Q: The target is the FtsK domain-containing protein from Halobacillus dabanensis, possibly a single domain of it: MNKYFQKKVDHELFIIDPKRTDVYQMAKFTIGIDHTADKTNSINLIKQFHDRMKKRQNELQEYFKSNRNKTYKDAGLPALFMLIDEFGALRESWKTLAKKERDEVDSILSDVAFMGRQLGCILWVATQQMNAQTMPTAIREQLVLKIALGDSDEQTYRTLFSSGVEIPPVLFTAGQGIYSYPGLAGTEKPRLLTVPYCSFLN
The binder is a nanobody, numbered sequentially from its first residue: QVQLVESGGGLVQAGGSLRLSCAASGIEGPIPMLAWYRQDPGKQRALVARILLGSSTYYDDSVKGRFTISRDNAKNTVHLQMNSLKPEDTAVYYCNAQRGSSGDDYWGQGTQVTVSS

Folding the sequences together gives this model.
């Protein structure tokens, strides 16, 4: 299975599943233990991803001198993805760390989110609740595409979309929500979103 | 309102040093990227050095080993220590701050650095 993915797409996937769901077990077999973490080794995997980004920055330094406004795609490089599931739960597990260590991890995630588009080191973060404790401003503002599915509380909307956002007065059904992508349109209001149903992913 | 205020430019002889400083105000929270650019006459601004919140730095090859970028996150300031200055370092230097990967860029008004032979 990994052999076919490597030949077709050549992308790499890193997964952090802090609750050790079925996703964690499947990921260990498909992408390997070196690319999979739970809450206990999550910080080490984040640091490894950051190191891969720094290596790629060095590899592409000469290319970008002659190719301004280009990205890793133009240089023919595959993407490196890091999926962090249940980010709120993961950060809750970090509360026992010293403040300096928590700040270091947040700064690393901010750097990855800031540089990732050009270097192809892409951070994907999922969480059920969003507030200042679970998503620091330094990280949140680097994530360009923001999606909220289903009904959420006001705190989640304000944290995800900013304090000035207008929250629609409608109830969302399954697969409905709002998104913000200011890099394309630069809108003051989130836009409505309906995601397609995909039966084979159930 | 976001405002970047630069200081520390001026005239110096070759081999000398200058320290550029830039204070950012009107920005809430840590600034993800702070940088120094330079502009030569008739050319576009070029990146000299940048520093990210997570301590990653970048230097143009022409200044590596001579220039050091640093930041003070408590004061939202960025500095460029410029040592072993050469006449080729003569330019207008601009402070730059970016809040998001596709968000707004903020620029200072520039400070002249002139290195005489």
């Amino acid at each position: 299975m990994n052999k076919y993915f490597q030949k077709k797409v050549d992308h790499e996937l890193f997964i952090i599943d802090p609750k050790r769901t079925d996703v964690y077990q499947m990921a260990k077999f498909t992408i390997g233990i070196d690319h999979t973490a739970d809450k206990t080794n999550s910080i080490n995997l984040i640091k490894q991803f950051h190191d891969r980004m720094k290596k790629r920055q060095n590899e592409l330094q000469e290319y970008f001198k002659s190719n301004r406004n280009k990205t890793y795609k133009d240089a023919g490089l595959p993407a490196l993805f890091m999926l962090i599931d249940e980010f709120g739960a993961l950060r809750e597990s970090w509360k026992t760390l010293a403040k300096k260590e928590r700040d270091e991890v947040d700064s690393i995630l901010s750097d990855v989110a800031f540089m990732g588009r050009q270097l192809g080191c892409i951070l994907w973060v999922a969480t059920q609740q969003m507030n200042a404790q679970t998503m620091p401003t330094a990280i949140r503002e680097q994530l360009v595409l923001k999606i909220a599915l289903g009904d959420s509380d006001e705190q989640t909307y304000r944290t995800l979309f900013s304090s000035g956002v207008e929250i629609p007065p409608v109830l969302f059904t399954a697969g409905q929500g709002i998104y913000s992508y200011p890099g394309l349109a630069g809108t003051e209001k989130p836009r409505l979103l309906t995601v397609p149903y995909c039966s084979f992913l159930n | 309102q976001v405002q970047l205020v630069e200081s520390g430019g001026g005239l110096v002889q070759a081999g000398g040093s200058l320290r550029l400083s830039c204070a950012a105000s009107g920005i809430e929270g840590p600034i993800p990227m702070l940088a120094w650019y330079r502009q030569d006459p008739g050319k576009q601004r070029a990146l000299v050095a940048r520093i990210l919140l997570g301590s990653s730095t970048y230097y143009d090859d022409s200044v590596k080993g001579r220039f050091t970028i640093s930041r003070d996150n408590a004061k939202n300031t960025v500095h460029l220590q410029m040592n072993s200055l050469k006449p080729e370092d003569t330019a207008v230097y601009y402070c730059n701050a970016q809040r998001g990967s596709s968000g707004d860029d903020y620029w200072g008004q520039g400070t002249q650095v002139t290195v005489s032979s």
Where on the target does it sit?

A: On a helical surface. One part of the target's site runs from His50 to Lys65, with Gln57, Gln61, Glu62 and Lys65 offering polar and charged groups. Another spans Ser107 to Leu119, where Phe114 and Met115 give a greasy patch beside the acidic Asp111. Glu141 and Gln142 lie at a further edge. In the starting design, the binder's Pro32, Met33, Leu52 and Gln98 pack on the target's Phe114, while binder Asp61 pairs with target Lys65 and binder Arg99 with target Glu141. The structures are computed, and every effect on binding described here likewise comes from a structure prediction model, not a laboratory test.

Q: Start with I31L, in CDR1. Would you expect it to destabilise the binder–target complex?

A: No, predicted stability stays about the same, so the starting design remains the incumbent. Ile31 of the binder has no steady contact with the target, and neither does Leu31. The swap exchanges one greasy side chain for another of equal size, which probably explains why so little changes.

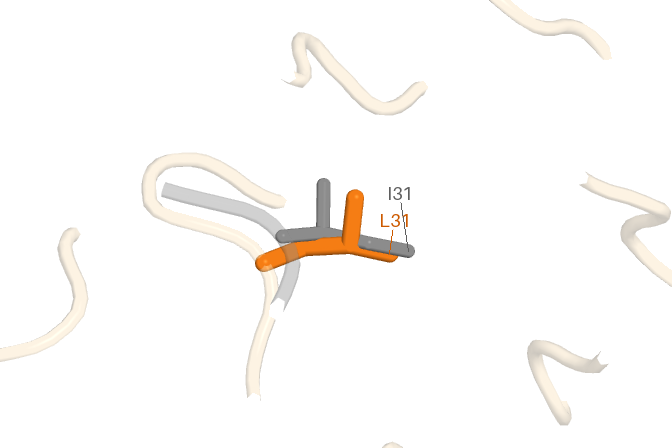
Close-up of I31L, with the old side chain in gray and the new one in orange; no target residue is close enough to be drawn. In every panel, a dashed line is a polar contact in that particular model; only those that persist from model to model count as bonds in the text.

Q: Next, three CDR2 edits together: L52D/L53R/S56Y. Does the binder bind the target better with them?

A: No, worse, by the model's estimate, and the incumbent stays. Before the edits, binder Leu52 packs on the target's Asp111, Phe114 and Met115, Leu53 packs on Ser107, and Ser56 only grazes Asp111. Afterwards the model can't place the binder with confidence, so no new contacts can be read. Putting an acid at position 52, near target Asp111 and a greasy patch, is a plausible problem, but the three edits can't be separated.

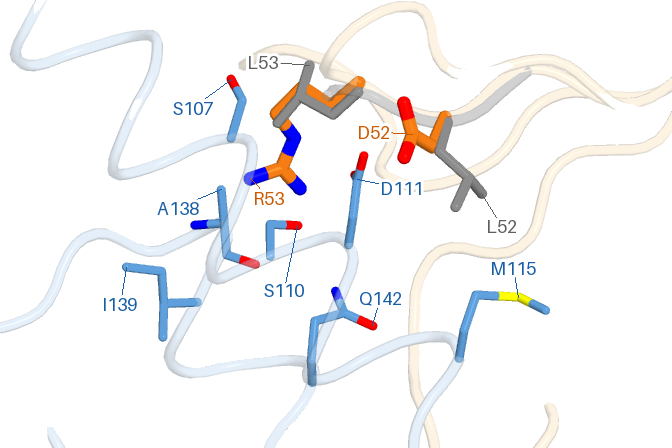
Close-up of L52D and L53R, laid onto the earlier design's pose, near target residues Ser107, Asp111 and Met115.

Q: Does the S102I variant, changed in CDR3, lose affinity for the target?

A: Yes, some affinity is predicted to be lost, and the incumbent is kept. Binder Ser102 has no steady contact with the target to lose, and the Ile102 variant has no reliable pose. The contacts therefore don't explain the drop.

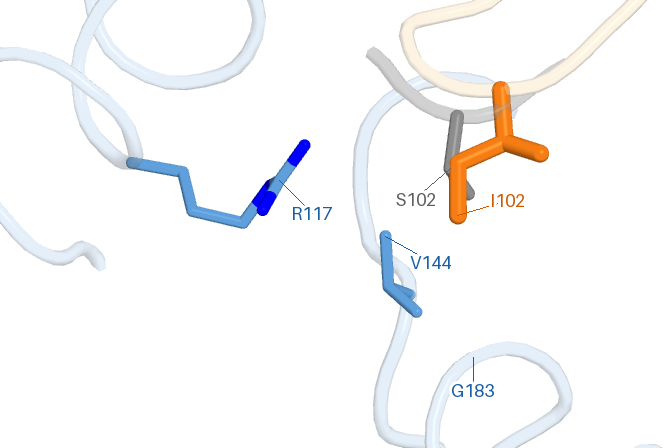
Close-up of S102I, with target residues Arg117, Val144 and Gly183 drawn.

Q: Would S55G/G100T/D105S, one edit in CDR2 and two in CDR3, help or hurt the interaction with the target?

A: Help, according to the prediction, and this variant becomes the incumbent. Binder Thr100 now packs on target Glu141, where Gly100 made only slight contact with Phe114, Glu141 and Gln142. Having a side chain there at all may be what adds the contact. Elsewhere, binder Ser56 gains a hydrogen bond to target Gln57. Position 55 still just brushes Asp111, and position 105 touches nothing steadily before or after. The edits arrive together, so none can claim the gain.

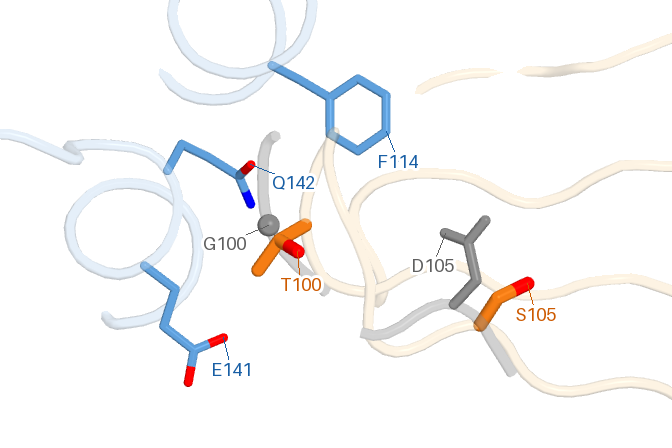
Close-up of G100T and D105S, with target residues Phe114, Glu141 and Gln142.

Q: Now G54K, in CDR2 of that new incumbent. Is binding to the target preserved?

A: No, it's greatly reduced in the prediction, and the edit is dropped. Binder Gly54 makes a hydrogen bond through its backbone to target Asp111. With Lys54, no confident pose remains. A positive charge might seem welcome beside an acid, but the lysine side chain may simply be too bulky where glycine has none.

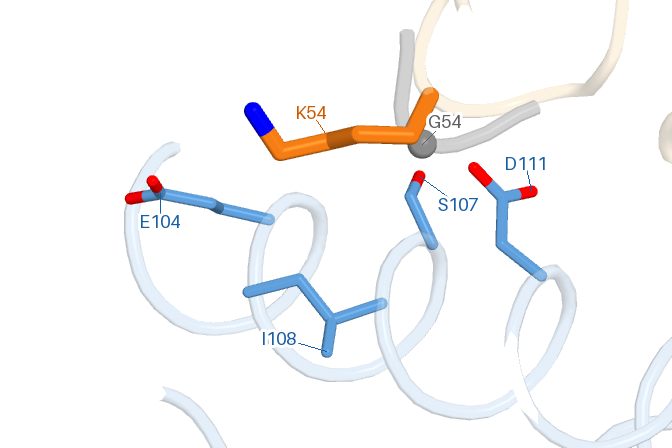
Close-up of G54K, with target residues Glu104, Ser107, Ile108 and Asp111.

Q: Is the T100N variant a poorer binder of the target than the incumbent?

A: No, it's predicted to be an equivalent binder, so the incumbent stays. The binder's position 100 shifts its packing from target Glu141 to Gln142, and binder Pro32 also comes to pack on Gln142. In exchange, Ser56 loses its hydrogen bond to Gln57 and Tyr58 its packing on Gln61, while Asp61 no longer sits close to the like-charged Glu62. These gains and losses may roughly cancel.

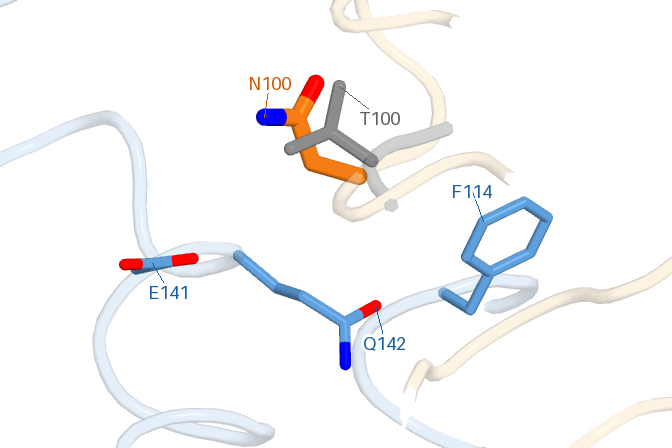
Close-up of T100N, with target residues Phe114, Glu141 and Gln142.

Q: Would you expect P32M, in CDR1, to destabilise the complex?

A: Yes, severely, on the model's reckoning, and the incumbent is unchanged. Binder Pro32 packs on target Phe114; with Met32 the pose is no longer trustworthy. Both side chains are nonpolar, so greasiness alone evidently isn't enough. Proline's compact, rigid shape may be what matters.

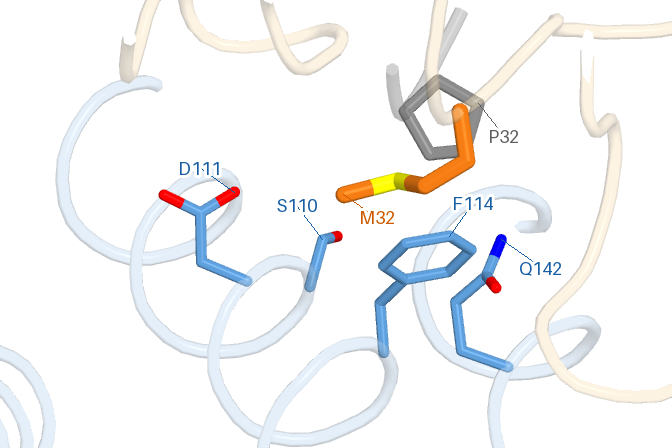
Close-up of P32M, with target residues Ser110, Asp111, Phe114 and Gln142.

Q: Does the binder bind the target better with L53K, in CDR2?

A: No, far worse in the prediction, and the edit isn't carried forward. In the incumbent, binder Leu53 packs on target Ser107 and its backbone hydrogen-bonds to Asp111. Lys53 leaves no dependable pose. Replacing a nonpolar side chain with a charged one is the likely fault, and having acidic Asp111 nearby doesn't rescue it.

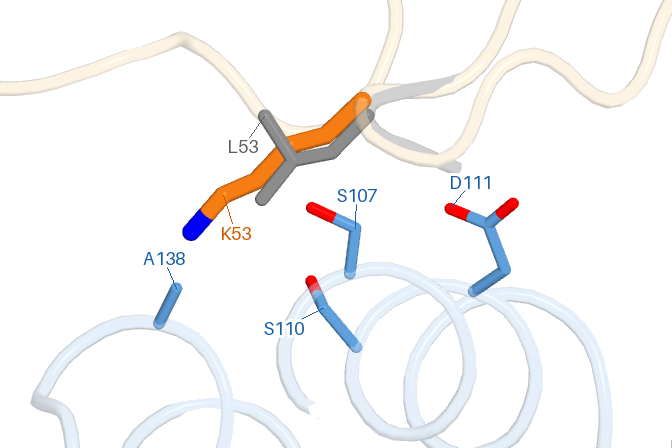
Close-up of L53K, with target residues Ser107, Ser110, Asp111 and Ala138.

Q: Does the L52P/S56P/Y59K variant, with all three edits in CDR2, lose affinity for the target?

A: Yes, a large loss is predicted, and the incumbent stands. It starts with binder Leu52 packed on target Asp111, Phe114 and Met115, Ser56 hydrogen-bonded to Gln57, and Tyr59 lightly touching Gln61. The variant has no confident placement. Proline can't replace serine's polar side chain at position 56, which may contribute, but the edits can't be told apart.

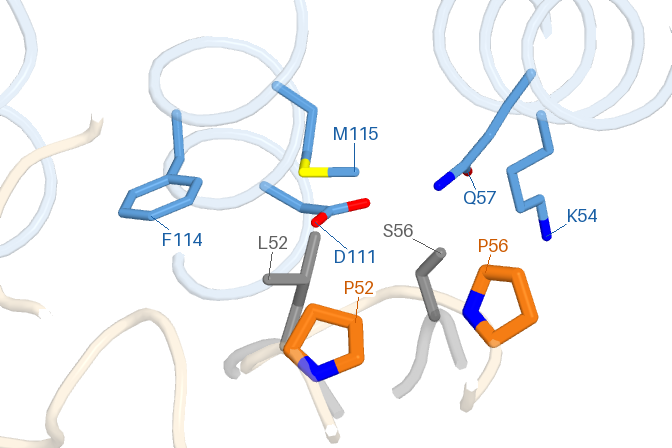
Close-up of L52P and S56P, with target residues Lys54, Gln57, Asp111, Phe114 and Met115.

Q: Would Y58D, also in CDR2, help or hurt the interaction?

A: Neither, really; the predicted binding is about the same, and the incumbent is retained. Binder Tyr58 packs on target Gln61, while Asp58 has no steady contact. Binder Ser56 also loses its hydrogen bond to Gln57. Since losing both costs little, the model seems to lean only weakly on them here.

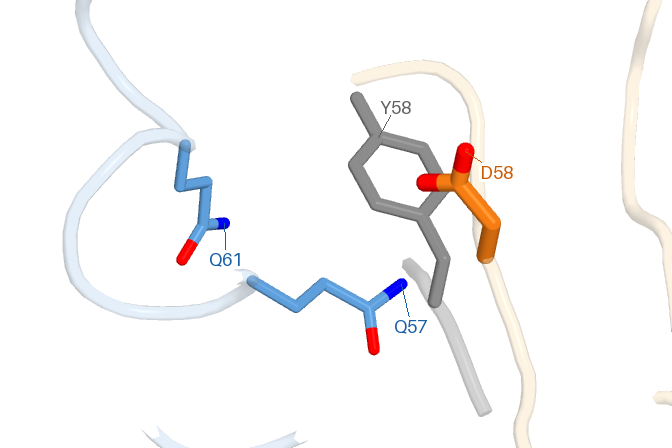
Close-up of Y58D, with target residues Gln57 and Gln61.

Q: Is binding preserved in the T100S variant, edited in CDR3?

A: Preserved and improved, the model predicts, so T100S joins the incumbent. Binder Ser100 packs on target Gln142 instead of Glu141, and Pro32 packs on Gln142 too. The side chain of binder Ser101 gains a hydrogen bond to the backbone of Phe114, while the backbone hydrogen bonds from Arg99 and Ser101 to Gln142 disappear. Asn100 also brought the Gln142 packing without an improvement, so that contact alone can't be the reason. Serine's smaller size may let the loop settle better.

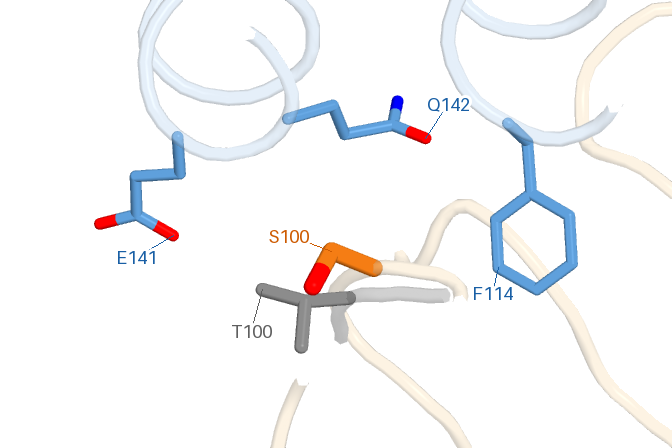
Close-up of T100S, with target residues Phe114, Glu141 and Gln142.

Q: Is the R99S variant, also changed in CDR3, a poorer binder than this incumbent?

A: Yes, a much poorer binder by prediction, and Arg99 stays. Position 99 of the binder makes only light contact with target Glu141 and Gln142 both before and after. Around it, Ser100 loses its packing on Gln142, and Ser101 trades its bond to Phe114 for a backbone hydrogen bond to Gln142. Losing arginine's positive charge near acidic Glu141 is a likely cost.

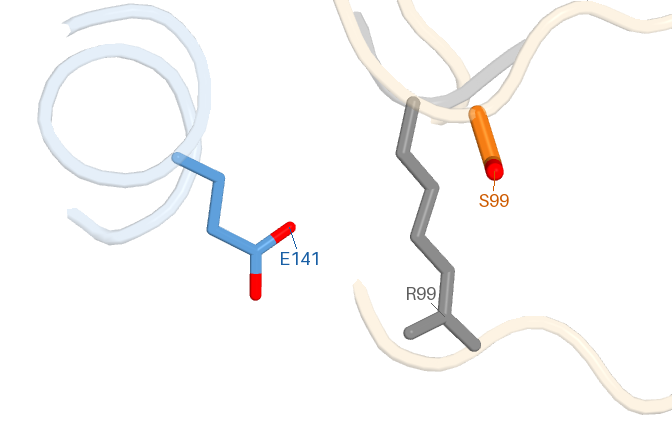
Close-up of R99S, with target residue Glu141.

Q: Would you expect R50N/L53F/S56Y, all in CDR2, to destabilise the complex?

A: Yes, strongly, in the model's view, and the incumbent remains. Binder Arg50 lightly touches target Gln57 and Met115, Leu53 packs on Ser107 and bonds through its backbone to Asp111, and Ser56 skims Gln57 and Asp111. The variant yields no confident pose. Phe53 is nonpolar but larger than leucine, so size could matter, though the trio hides which edit does the harm.

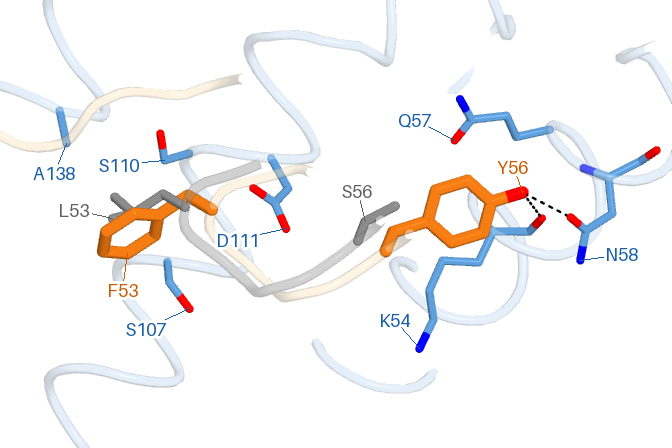
Close-up of L53F and S56Y, with target residues including Gln57, Ser107 and Asp111.

Q: Does the binder bind better with R50K alone?

A: No, far worse, as predicted, and Arg50 is kept. Lys50 still brushes target Met115 but no longer reaches Gln57. Binder Arg99 and Ser101 gain backbone hydrogen bonds to Gln142, yet Ser100 loses its packing there and Ser101 its bond to Phe114. The positive charge is retained, so charge alone doesn't seem to suffice; arginine's larger polar group may matter.

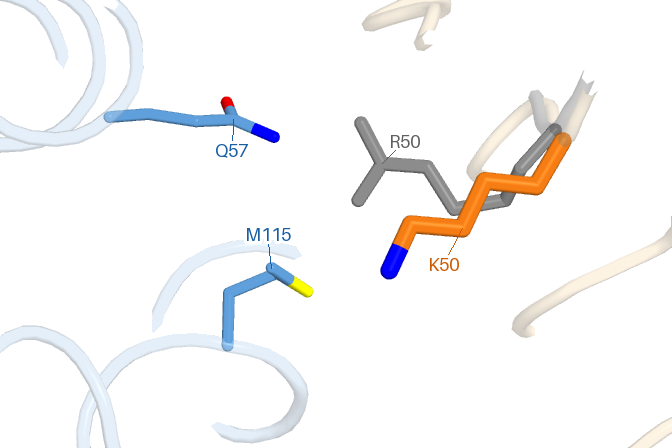
Close-up of R50K, with target residues Gln57 and Met115.

Q: Does the L52W variant lose affinity for the target?

A: Yes, a plain loss is predicted, and Leu52 stays in the incumbent. Trp52 still packs on target Phe114 and Met115 but gives up Asp111. Binder Ser56 now packs on Met115, and Arg99 and Ser101 form backbone hydrogen bonds to Gln142, while Ser101 loses its bond to Phe114. The side chain remains largely nonpolar, so tryptophan's extra bulk is the likelier problem.

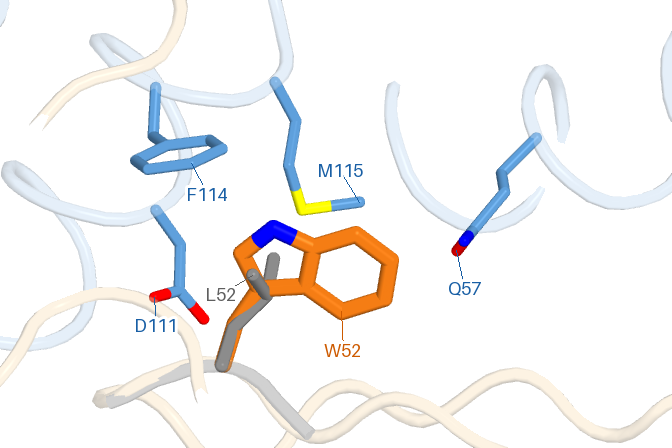
Close-up of L52W, with target residues Gln57, Asp111, Phe114 and Met115.

Q: Would S56M, in CDR2, help or hurt the interaction?

A: Help, the model predicts, and the variant becomes the incumbent. Binder Ser56 only grazes target Gln57 and Asp111, whereas Met56 packs on Met53, Lys54 and Gln57 and makes a backbone hydrogen bond to Asp111. Binder Arg50 also gains a hydrogen bond to Gln57. Methionine's longer, nonpolar side chain probably accounts for the added packing.

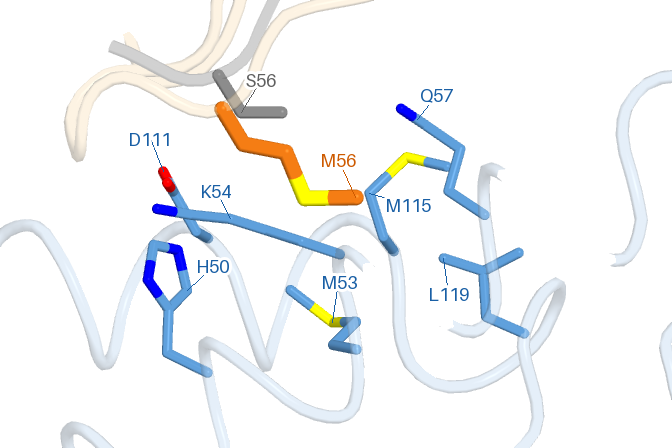
Close-up of S56M, with target residues including Met53, Lys54, Gln57 and Asp111.

Q: Which design ends up best overall?

A: That last incumbent, which carries S55G, S56M, G100S and D105S relative to the start: QVQLVESGGGLVQAGGSLRLSCAASGIEGPIPMLAWYRQDPGKQRALVARILLGGMTYYDDSVKGRFTISRDNAKNTVHLQMNSLKPEDTAVYYCNAQRSSSGDSYWGQGTQVTVSS
It is predicted to bind far better than the starting design, with a confidently modelled interface.

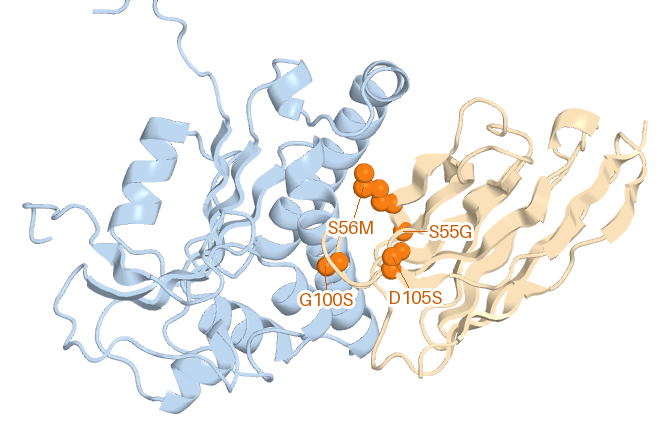
The whole final complex, with the target in pale blue, the binder in pale orange and the side chains that differ from the start as orange spheres.

Q: So what does this target want from a binder?

A: The predictions favor a compact, nonpolar core against the target's Phe114, Met115 and Ser107. Keep proline at binder position 32 and leucine at 52 and 53; lysine at 53 and tryptophan at 52 both cost binding. Keep glycine at 54, beside target Asp111, and avoid lysine there. Arginine is favored at 50, where even lysine fails, and at 99, near target Glu141. Position 56 rewards a long, nonpolar methionine over serine, reaching Met53, Lys54 and Gln57. Position 100 does best with small, polar serine, ahead of threonine; asparagine only matches threonine. Avoid isoleucine at 102, though the reason is unclear. Positions 31 and 58 tolerate the single changes tried. The value of glycine at 55 and serine at 105 remains unsettled, because those edits were only tried together with another.